# Substitutions in a nanobody against an Acinetobacter DUF3077 protein

Target, a DUF3077 domain-containing protein from Acinetobacter: MPNQINKTAANHLEDAQVYLESLESVLLRLYTSYDQCDLSDDKAKAMLSVCEVLANGALEDIESASVKTKLYISAYIDLANGIVVTIDELSDFNLAKGHTAAAIHGLFLVAGQLKESLETAVYAVMKGGAA

Starting nanobody (VHH): QLQLVESGGGLVQAGGSLRLSCTASGFSKRMGWFRQGPGKEREFVASITVRTGYTYYADSVKGRFTISRDNAKNTLYLQMNSLKSEDTAVYYCAASLSFVRYNLAYYGYWGKGTRVTVSS

Folding the sequences together gives this model.
């Protein structure tokens, strides 16, 4: 297994929240640029590449936290994976198709919701350690 | 229906090299290699994202093993250098429809395995 003994489960989840906050910011900018027709295909692809890195970072940290705790956090893994899969699918398709902006806005909302939901997991991990 | 077929296993002396191959019959998001030594649980070795080629390695093989893919042939490779006796295992090719790096529960498709024996 990868060497993950340097971080606690809580630290991993908090780092995932940082990735998701950054992802929110990039997705919002991408959405507003699309909505205003202020985006070249090259710029869109570059921004989606950044989103993919950020989303994968979040997924990887949530996965690492899951290994370190007995808590069942597969729902967070599944949602984070869903975000990565959706970004990957958008990166694979022609961005000129009509509903890309709506998909990006949805990803922005879901990333924010996951970021907020992870706070519950952080709290549970810290409380479980005190028990 | 994703089918995975490994090849390239065999007997090799410590310090030697071996290259494993895995031909896939369909598409996935991430492919990887796992291994199972005698009396041990199956453990992660390396994985790679199919579209973008981002790699991840277990600490025990980092610097010695290289995972790669030939997209045209839909074939996954594991180049194993500086082999040690602890690398002796059955090596499994695996594929996932997810981007989860190393948790074997998220790899839904598995080959039958190819045996690697590293002798002293």
């Amino acid at each position: 297994m990868p060497n993950q003994i340097n971080k606690t489960a809580a630290n991993h989840l908090e780092d995932a929240q940082v990735y998701l906050e950054s992802l929110e910011s990039v997705l919002l900018r991408l959405y507003t640029s699309y909505d205003q027709c202020d985006l070249s295909d090259d710029k869109a692809k570059a921004m989606l590449s950044v989103c993919e890195v950020l989303a994968n970072g979040a997924l990887e940290d949530i996965e690492s936290a899951s290994v370190k705790t007995k808590l069942y956090i597969s729902a967070y893994i599944d949602l984070a994976n869903g975000i990565v899969v959706t970004i990957d699918e958008l990166s694979d398709f022609n961005l000129a198709k009509g509903h890309t902006a709506a998909a990006i806005h949805g990803l922005f909302l879901v990333a924010g919701q996951l970021k907020e939901s992870l706070e519950t997991a952080v709290y549970a991990v810290m409380k479980g350690g005190a028990a | 229906q994703l089918q995975l077929v490994e090849s390239g296993g065999g007997l090799v002396q410590a310090g030697g090299s071996l290259r494993l191959s895995c031909t896939a019959s369909g598409f996935s998001k991430r492919m990887g290699w796992f291994r199972q030594g005698p009396g041990k649980e199956r453990e992660f070795v390396a994985s790679i994202t199919v579209r973008t080629g981002y790699t991840y390695y277990a600490d025990s093989v980092k610097g010695r093993f290289t995972i790669s893919r030939d997209n045209a042939k839909n074939t996954l490779y594991l180049q194993m250098n500086s082999l040690k006796s602890e690398d002796t295992a059955v090596y499994y090719c695996a594929a996932s429809l997810s981007f989860v790096r190393y948790n074997l529960a998220y790899y839904g498709y598995w080959g039958k395995g190819t045996r690697v024996t590293v002798s002293s």

The site was a helical, largely acidic surface. In one region, binder Lys29 formed salt bridges with target Glu89 and Asp88, and binder Arg51 with target Glu52 and Asp88. Binder Phe99 rested on target Val84 and Val85, and binder Tyr106 on target Ile77. Binder Val100, Arg101 and Tyr102 gathered around target Glu63.

Residues are numbered sequentially along each chain, not by an antibody scheme. All structures and outcomes here were predicted by computation, and none was measured. Each variant was built on and compared with the template, the best design at that point.

## Arg51 to Asp

With Arg51 changed to Asp, the nanobody was expected to bind less tightly. The arginine had paired with target Glu52 and Asp88 and lain against target Asp92, whereas the variant could not be placed reliably. A carboxylate among these acids would probably replace attraction with repulsion. The starting design remained the template.

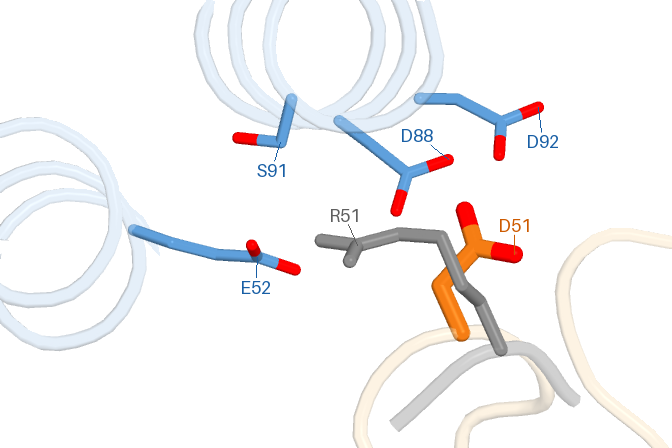
Arg51 to Asp, overlaid on the template's pose, with the old side chain gray, the new one orange and target Glu52, Asp88 and Asp92 blue. These views use one predicted model apiece and draw its polar contacts as dashes; a bond that most other predictions lack is treated as absent in the text.

## Tyr106 to Lys

Predicted binding was impaired in the Tyr106 to Lys variant. Tyrosine had packed against target Ile77 and hydrogen-bonded to target Asp78, and no dependable complex emerged without it. Lysine could in principle pair with the aspartate, but its flexible chain may be a poor substitute for a ring lying on isoleucine. Tyr106 was kept.

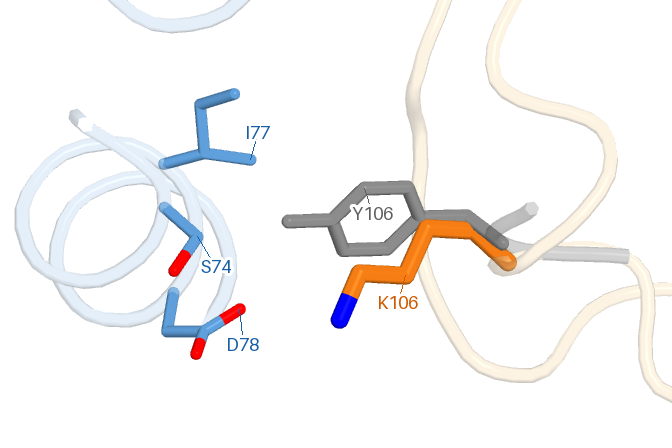
Tyr106 to Lys, overlaid on the template's pose, with target Ser74, Ile77 and Asp78.

## Phe99 to Tyr

Changing Phe99 to Tyr was predicted to impair binding. The phenylalanine had sat against target Val84, Val85 and Asp88, with a backbone hydrogen bond to target Asn81. The variant's position on the target was uncertain. Since tyrosine adds only a hydroxyl, the patch may lack room for that group or a partner to offset its burial. Phe99 stayed.

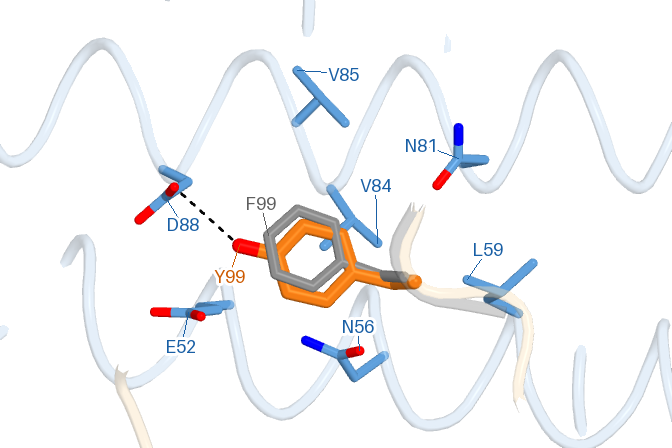
Phe99 to Tyr, with target Asn81, Val84, Val85 and Asp88.

## Thr52 to Arg, Phe99 to Gly and Tyr102 to Met

Modelled engagement of the target waned with Thr52 to Arg, Phe99 to Gly and Tyr102 to Met. Binder Thr52 had only grazed target Glu52, while Tyr102 had packed against target Glu63 and Val67. No trustworthy arrangement was found for the variant. Glycine removed the ring that had covered target Val84 and Val85, a plausible cost, though its effect was not isolated. None of the three was retained.

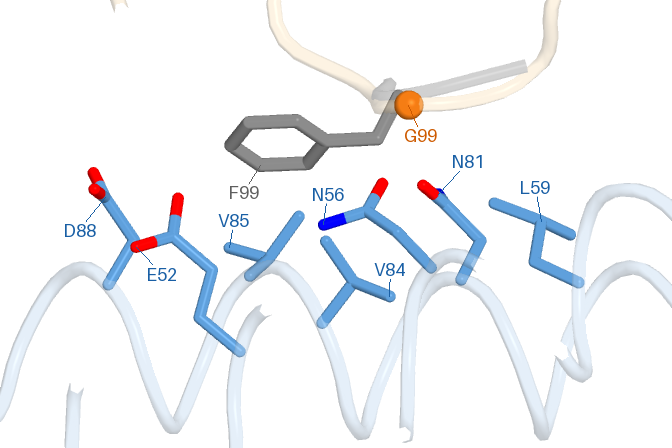
Phe99 to Gly, with target Asn81, Val84, Val85 and Asp88.

## Lys29 to Asn, Arg51 to Asn and Ser98 to Thr

With Lys29 to Asn, Arg51 to Asn and Ser98 to Thr, predicted affinity sank below the template's. The basic residues had supplied the salt bridges to target Glu52, Asp88 and Glu89, which neutral asparagines cannot form, while Ser98 had merely brushed target Asn81. Lost charge seemed the likeliest cause, although the variant had no reliable placement to confirm it. The template stood.

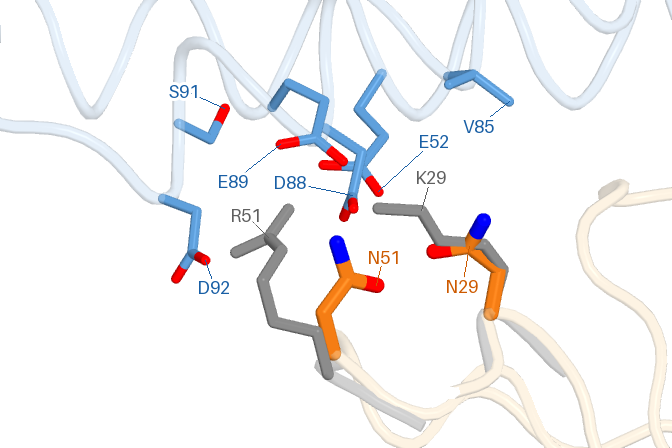
Arg51 to Asn and Lys29 to Asn, overlaid on the template's pose, with target Glu52, Asp88, Glu89 and Asp92.

## Ser98 to Lys and Phe99 to Leu

With Ser98 to Lys and Phe99 to Leu, the binder was expected to hold the target less tightly. Its binding mode was unresolved. Leucine is hydrophobic but may not cover target Val84 and Val85 as the flat ring had, and the long lysine may have fitted poorly where serine had skimmed target Asn81. Both substitutions were dropped.

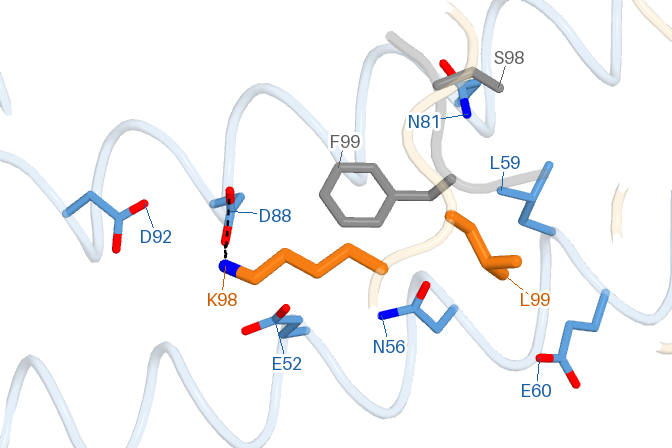
Phe99 to Leu and Ser98 to Lys, with target residues including Leu59, Asn81 and Asp88.

## Tyr102 to Phe

Computed binding was improved in the Tyr102 to Phe variant. Phenylalanine kept the backbone hydrogen bond to target Glu63 and the packing against target Glu63 and Val67, so the contacts did not explain the gain. The hydroxyl may have cost something to strip of water while giving nothing back. This variant became the template.

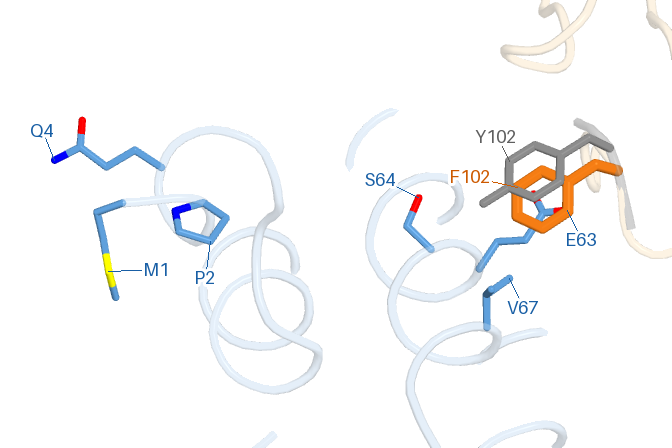
Tyr102 to Phe, with target Glu63, Ser64 and Val67.

## Arg101 to Tyr

Changing Arg101 to Tyr was predicted to impair binding severely. Arginine had formed a salt bridge with target Glu63, hydrogen-bonded to target Ser64 and the backbone of target Glu60, and packed along Glu60. The variant could not be positioned with confidence. Tyrosine lacks both the charge and the spread of hydrogen-bond donors that this network appeared to use. Arg101 was kept.

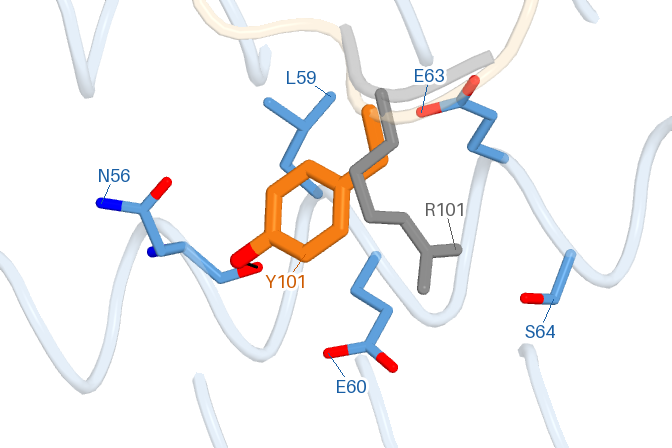
Arg101 to Tyr, with target Glu60, Glu63 and Ser64.

## Leu97 to Arg, Phe102 to Gly and Asn103 to Leu

Predicted engagement weakened with Leu97 to Arg, Phe102 to Gly and Asn103 to Leu. Arg97, like the leucine, hardly reached target Val85. Gly102 kept the backbone hydrogen bond to target Glu63 but lost the ring's packing there and on target Val67, while Leu103 packed against Glu63 in place of the asparagine's backbone bond.

The nanobody also shifted, and its Val100 came away from target Glu63. Glycine's flexibility may have loosened the loop, but the three effects could not be separated. The template was unchanged.

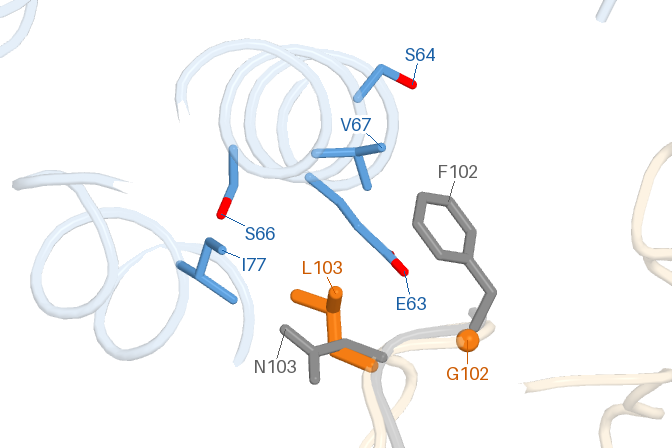
Phe102 to Gly and Asn103 to Leu, with target Glu63, Ser64 and Val67.

## Lys29 to Arg, Leu97 to Ile and Val100 to Tyr

With Lys29 to Arg, Leu97 to Ile and Val100 to Tyr, computed affinity fell far below the template's. No credible complex was obtained. The first two changes conserved the charge facing target Asp88 and Glu89 and the hydrophobic group near target Val85. Crowding by tyrosine, where valine had fitted against target Glu63, was therefore a reasonable but unproven explanation. The variant was set aside.

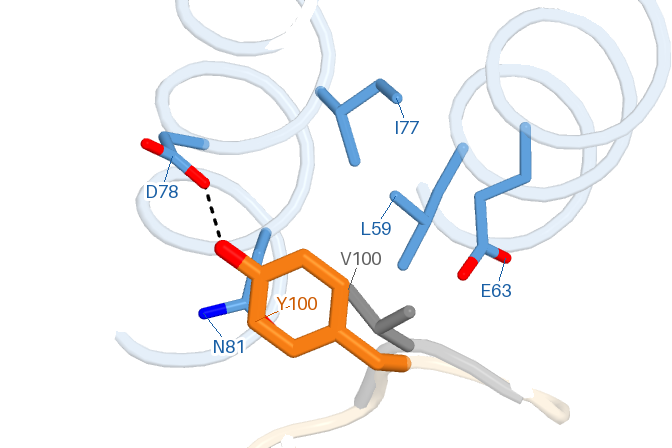
Val100 to Tyr, with target Leu59, Glu63, Ile77 and Asn81.

## Arg51 to Lys and Thr52 to Arg

With Arg51 to Lys and Thr52 to Arg, the nanobody was expected to bind more tightly. Arg51 had spanned target Glu52 and Asp88, with little help from the threonine. Now Lys51 formed salt bridges with target Asp88 and Asp92 and hydrogen-bonded to the Asp88 backbone, while binder Arg52 packed against target Glu52 and took over that salt bridge.

Neighbouring positive charges apparently served this acidic cluster better than a lone arginine had. The gain belonged to the pair, and both entered the template alongside Phe102.

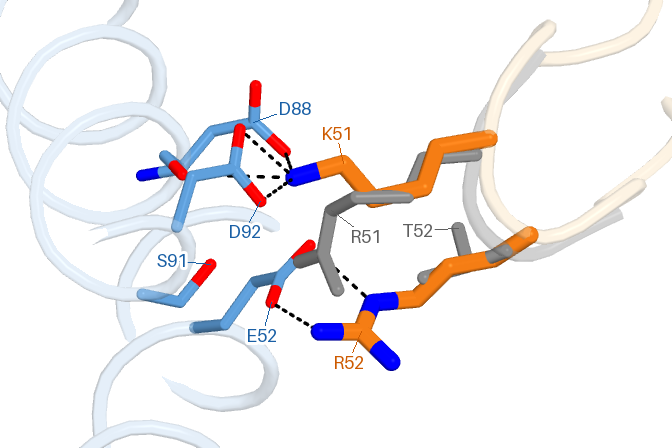
Arg51 to Lys and Thr52 to Arg, with target Glu52, Asp88 and Asp92.

## Val100 to Thr

Modelled binding was impaired in the Val100 to Thr variant. Threonine still packed against target Glu63 and also reached target Asn81, and binder Arg101 gained packing on Glu63. However, binder Phe102 and Asn103 lost their backbone hydrogen bonds to that glutamate. Even a similarly sized polar residue seemed to disturb the loop at a cost the extra packing did not repay. Val100 stayed.

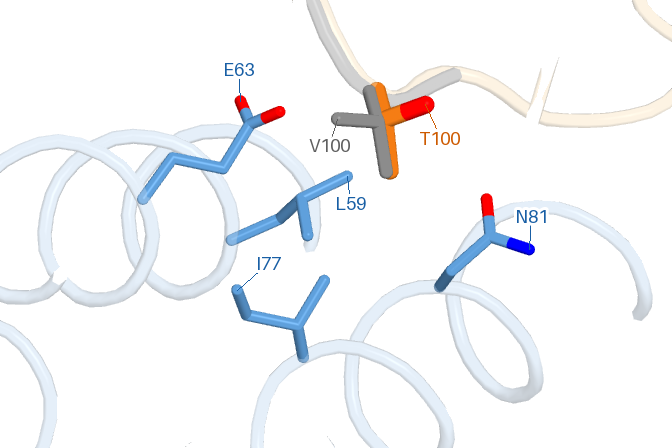
Val100 to Thr, with target Leu59, Glu63, Ile77 and Asn81.

## Ser98 to Pro, Phe99 to Tyr and Val100 to Ile

Together, Ser98 to Pro, Phe99 to Tyr and Val100 to Ile were predicted to impair binding greatly. This stretch had contacted target Glu63, Asn81, Val84 and Val85, but its new contacts could not be established. Tyr99 had already been unfavorable alone, and proline's rigid backbone or isoleucine's extra bulk may have added strain. None was carried forward.

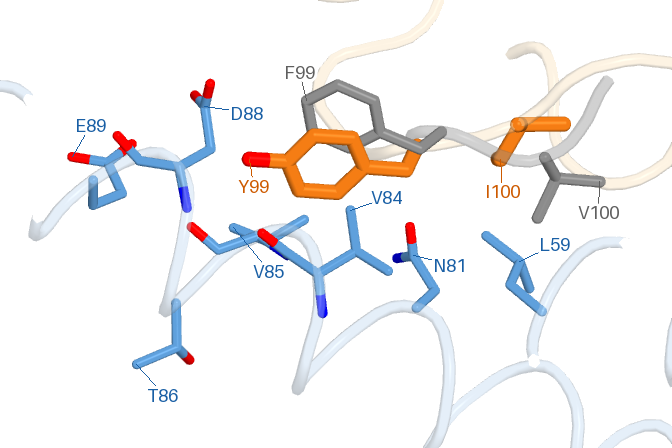
Phe99 to Tyr and Val100 to Ile, overlaid on the template's pose, with target Asn81, Val84, Val85 and Asp88.

## Lys29 to Ala, Lys51 to Arg and Val100 to Ile

Computed engagement waned sharply with Lys29 to Ala, Lys51 to Arg and Val100 to Ile. The variant found no convincing position on the target. Alanine could not maintain the salt bridges of Lys29 to target Asp88 and Glu89. Arginine may also have suited target Asp88 and Asp92 less well than lysine, and isoleucine may have crowded target Glu63. The template was retained.

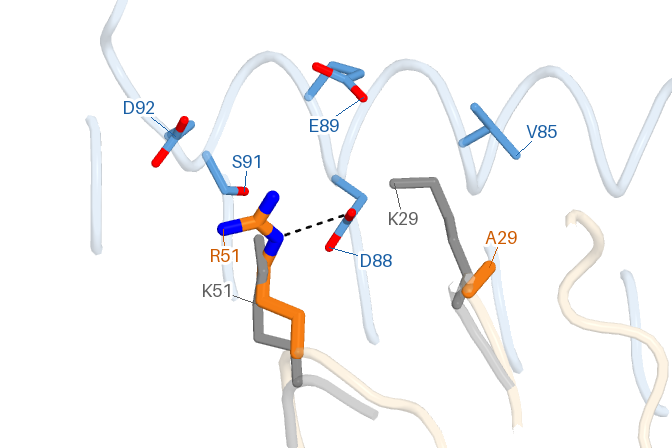
Lys51 to Arg and Lys29 to Ala, with target Asp88, Glu89 and Asp92.

## Ser98 to Gln, Val100 to Gln and Asn103 to Lys

With Ser98 to Gln, Val100 to Gln and Asn103 to Lys, expected affinity dropped far below the template's. Longer polar side chains replaced compact ones near target Asn81 and Glu63, and the resulting complex was too uncertain to interpret. Adding a positive charge near the glutamate was evidently not enough, perhaps because the loop no longer fitted. All three were discarded.

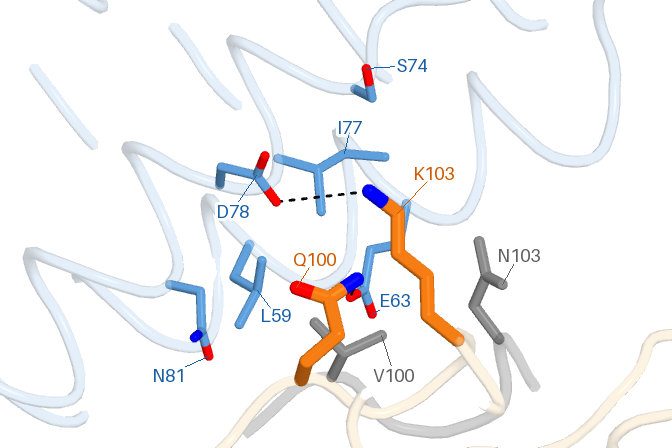
Val100 to Gln and Asn103 to Lys, with target Glu63, Ile77, Asp78 and Asn81.

## Ser98 to His and Phe99 to Ser

With Ser98 to His and Phe99 to Ser, the nanobody was expected to bind far less tightly. It could not be placed with any certainty. A small polar serine would probably leave target Val84 and Val85 uncovered, and histidine, at a position that had scarcely met target Asn81, either failed to compensate or added to the loss. The template stood.

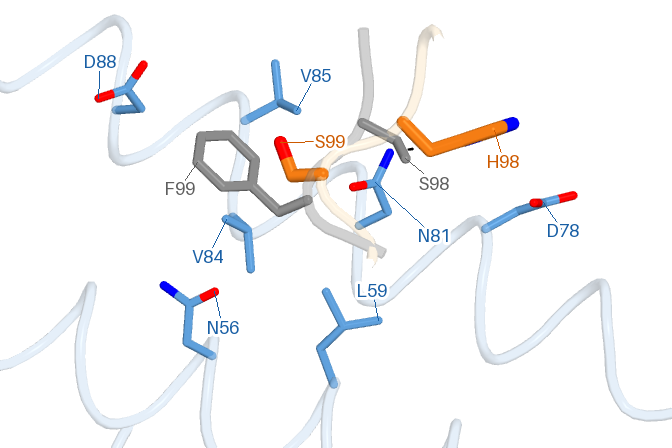
Phe99 to Ser and Ser98 to His, with target Asn81, Val84, Val85 and Asp88.

## Lys29 to Arg, Phe102 to Ala and Asn103 to Leu

Predicted binding was improved in the variant combining Lys29 to Arg, Phe102 to Ala and Asn103 to Leu. Arg29 preserved the salt bridges to target Asp88 and Glu89 and added packing on target Val85. Ala102 gave up the ring's contacts with target Glu63 and Val67 but held its backbone hydrogen bond to Glu63. Leu103 kept its own backbone bond to that glutamate and packed against it too.

The new packing may have outweighed the lost ring, although no substitution could be credited alone. Arg29 and Leu103 had each appeared in a poorer variant, a reminder that a combination's outcome need not apply to each member. All three were carried forward.

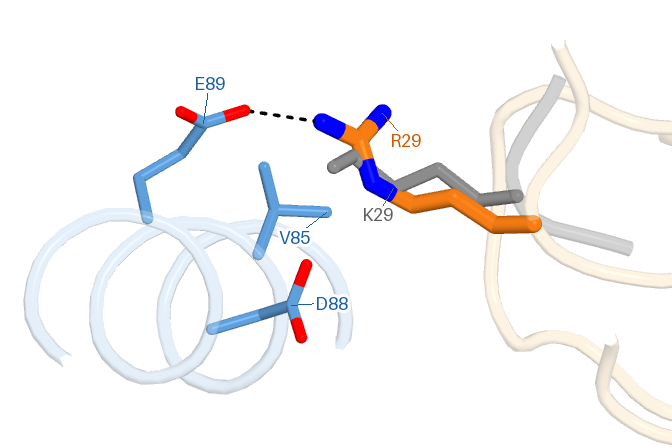
Lys29 to Arg, with target Val85, Asp88 and Glu89.

## Arg101 to Leu, Ala102 to Arg and Tyr106 to His

Arg101 to Leu, Ala102 to Arg and Tyr106 to His were together predicted to weaken binding greatly. Leu101 packed against target Glu60 and Glu63 and kept a backbone bond to the latter, but the arginine's salt bridge and other hydrogen bonds were gone. Arg102 picked up a hydrogen bond to target Ser64 without restoring the salt bridge. His106 lost target Ile77 and only grazed target Asp78.

New packing by binder Tyr56 on target Glu60 and binder Val100 on target Asn81 apparently could not offset these losses. The variant was not adopted.

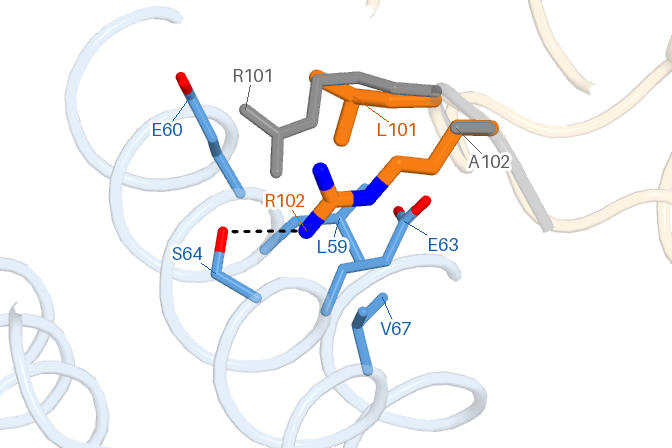
Arg101 to Leu and Ala102 to Arg, with target Glu60, Glu63, Ser64 and Val67.

## The final design and the target's preferences

The best design overall carried Lys29 to Arg, Arg51 to Lys, Thr52 to Arg, Tyr102 to Ala (by way of Phe) and Asn103 to Leu. It was predicted to bind far better than the starting nanobody, with a confidently modelled interface.

Final nanobody: QLQLVESGGGLVQAGGSLRLSCTASGFSRRMGWFRQGPGKEREFVASITVKRGYTYYADSVKGRFTISRDNAKNTLYLQMNSLKSEDTAVYYCAASLSFVRALLAYYGYWGKGTRVTVSS

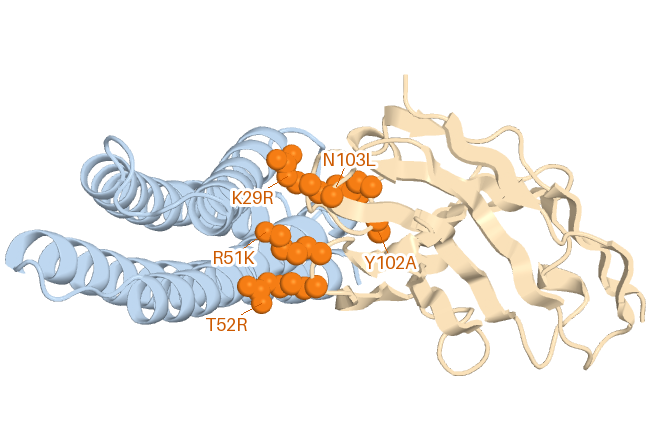
The final complex, with the target pale blue, the nanobody pale orange and side chains that differ from the start as orange spheres.

The predictions favored long, positively charged side chains at binder positions 29, 51 and 52, facing target Glu52, Asp88, Glu89 and Asp92, and arginine at binder position 101 for target Glu60, Glu63 and Ser64. They also favored binder Phe99 over target Val84 and Val85, a compact binder Val100 beside target Glu63, and binder Tyr106 against target Ile77 and Asp78. At binder positions 102 and 103, backbone hydrogen bonds to target Glu63 seemed to matter more than an aromatic ring, and alanine with leucine preserved them.

The predictions argued against acidic or neutral replacements for the binder's basic residues, a hydroxyl at position 99 or 100, and lysine at 106. With less certainty, because these came only in combinations, they also disfavored smaller residues at 99, larger ones at 100, glycine at 102 and replacements for Ser98.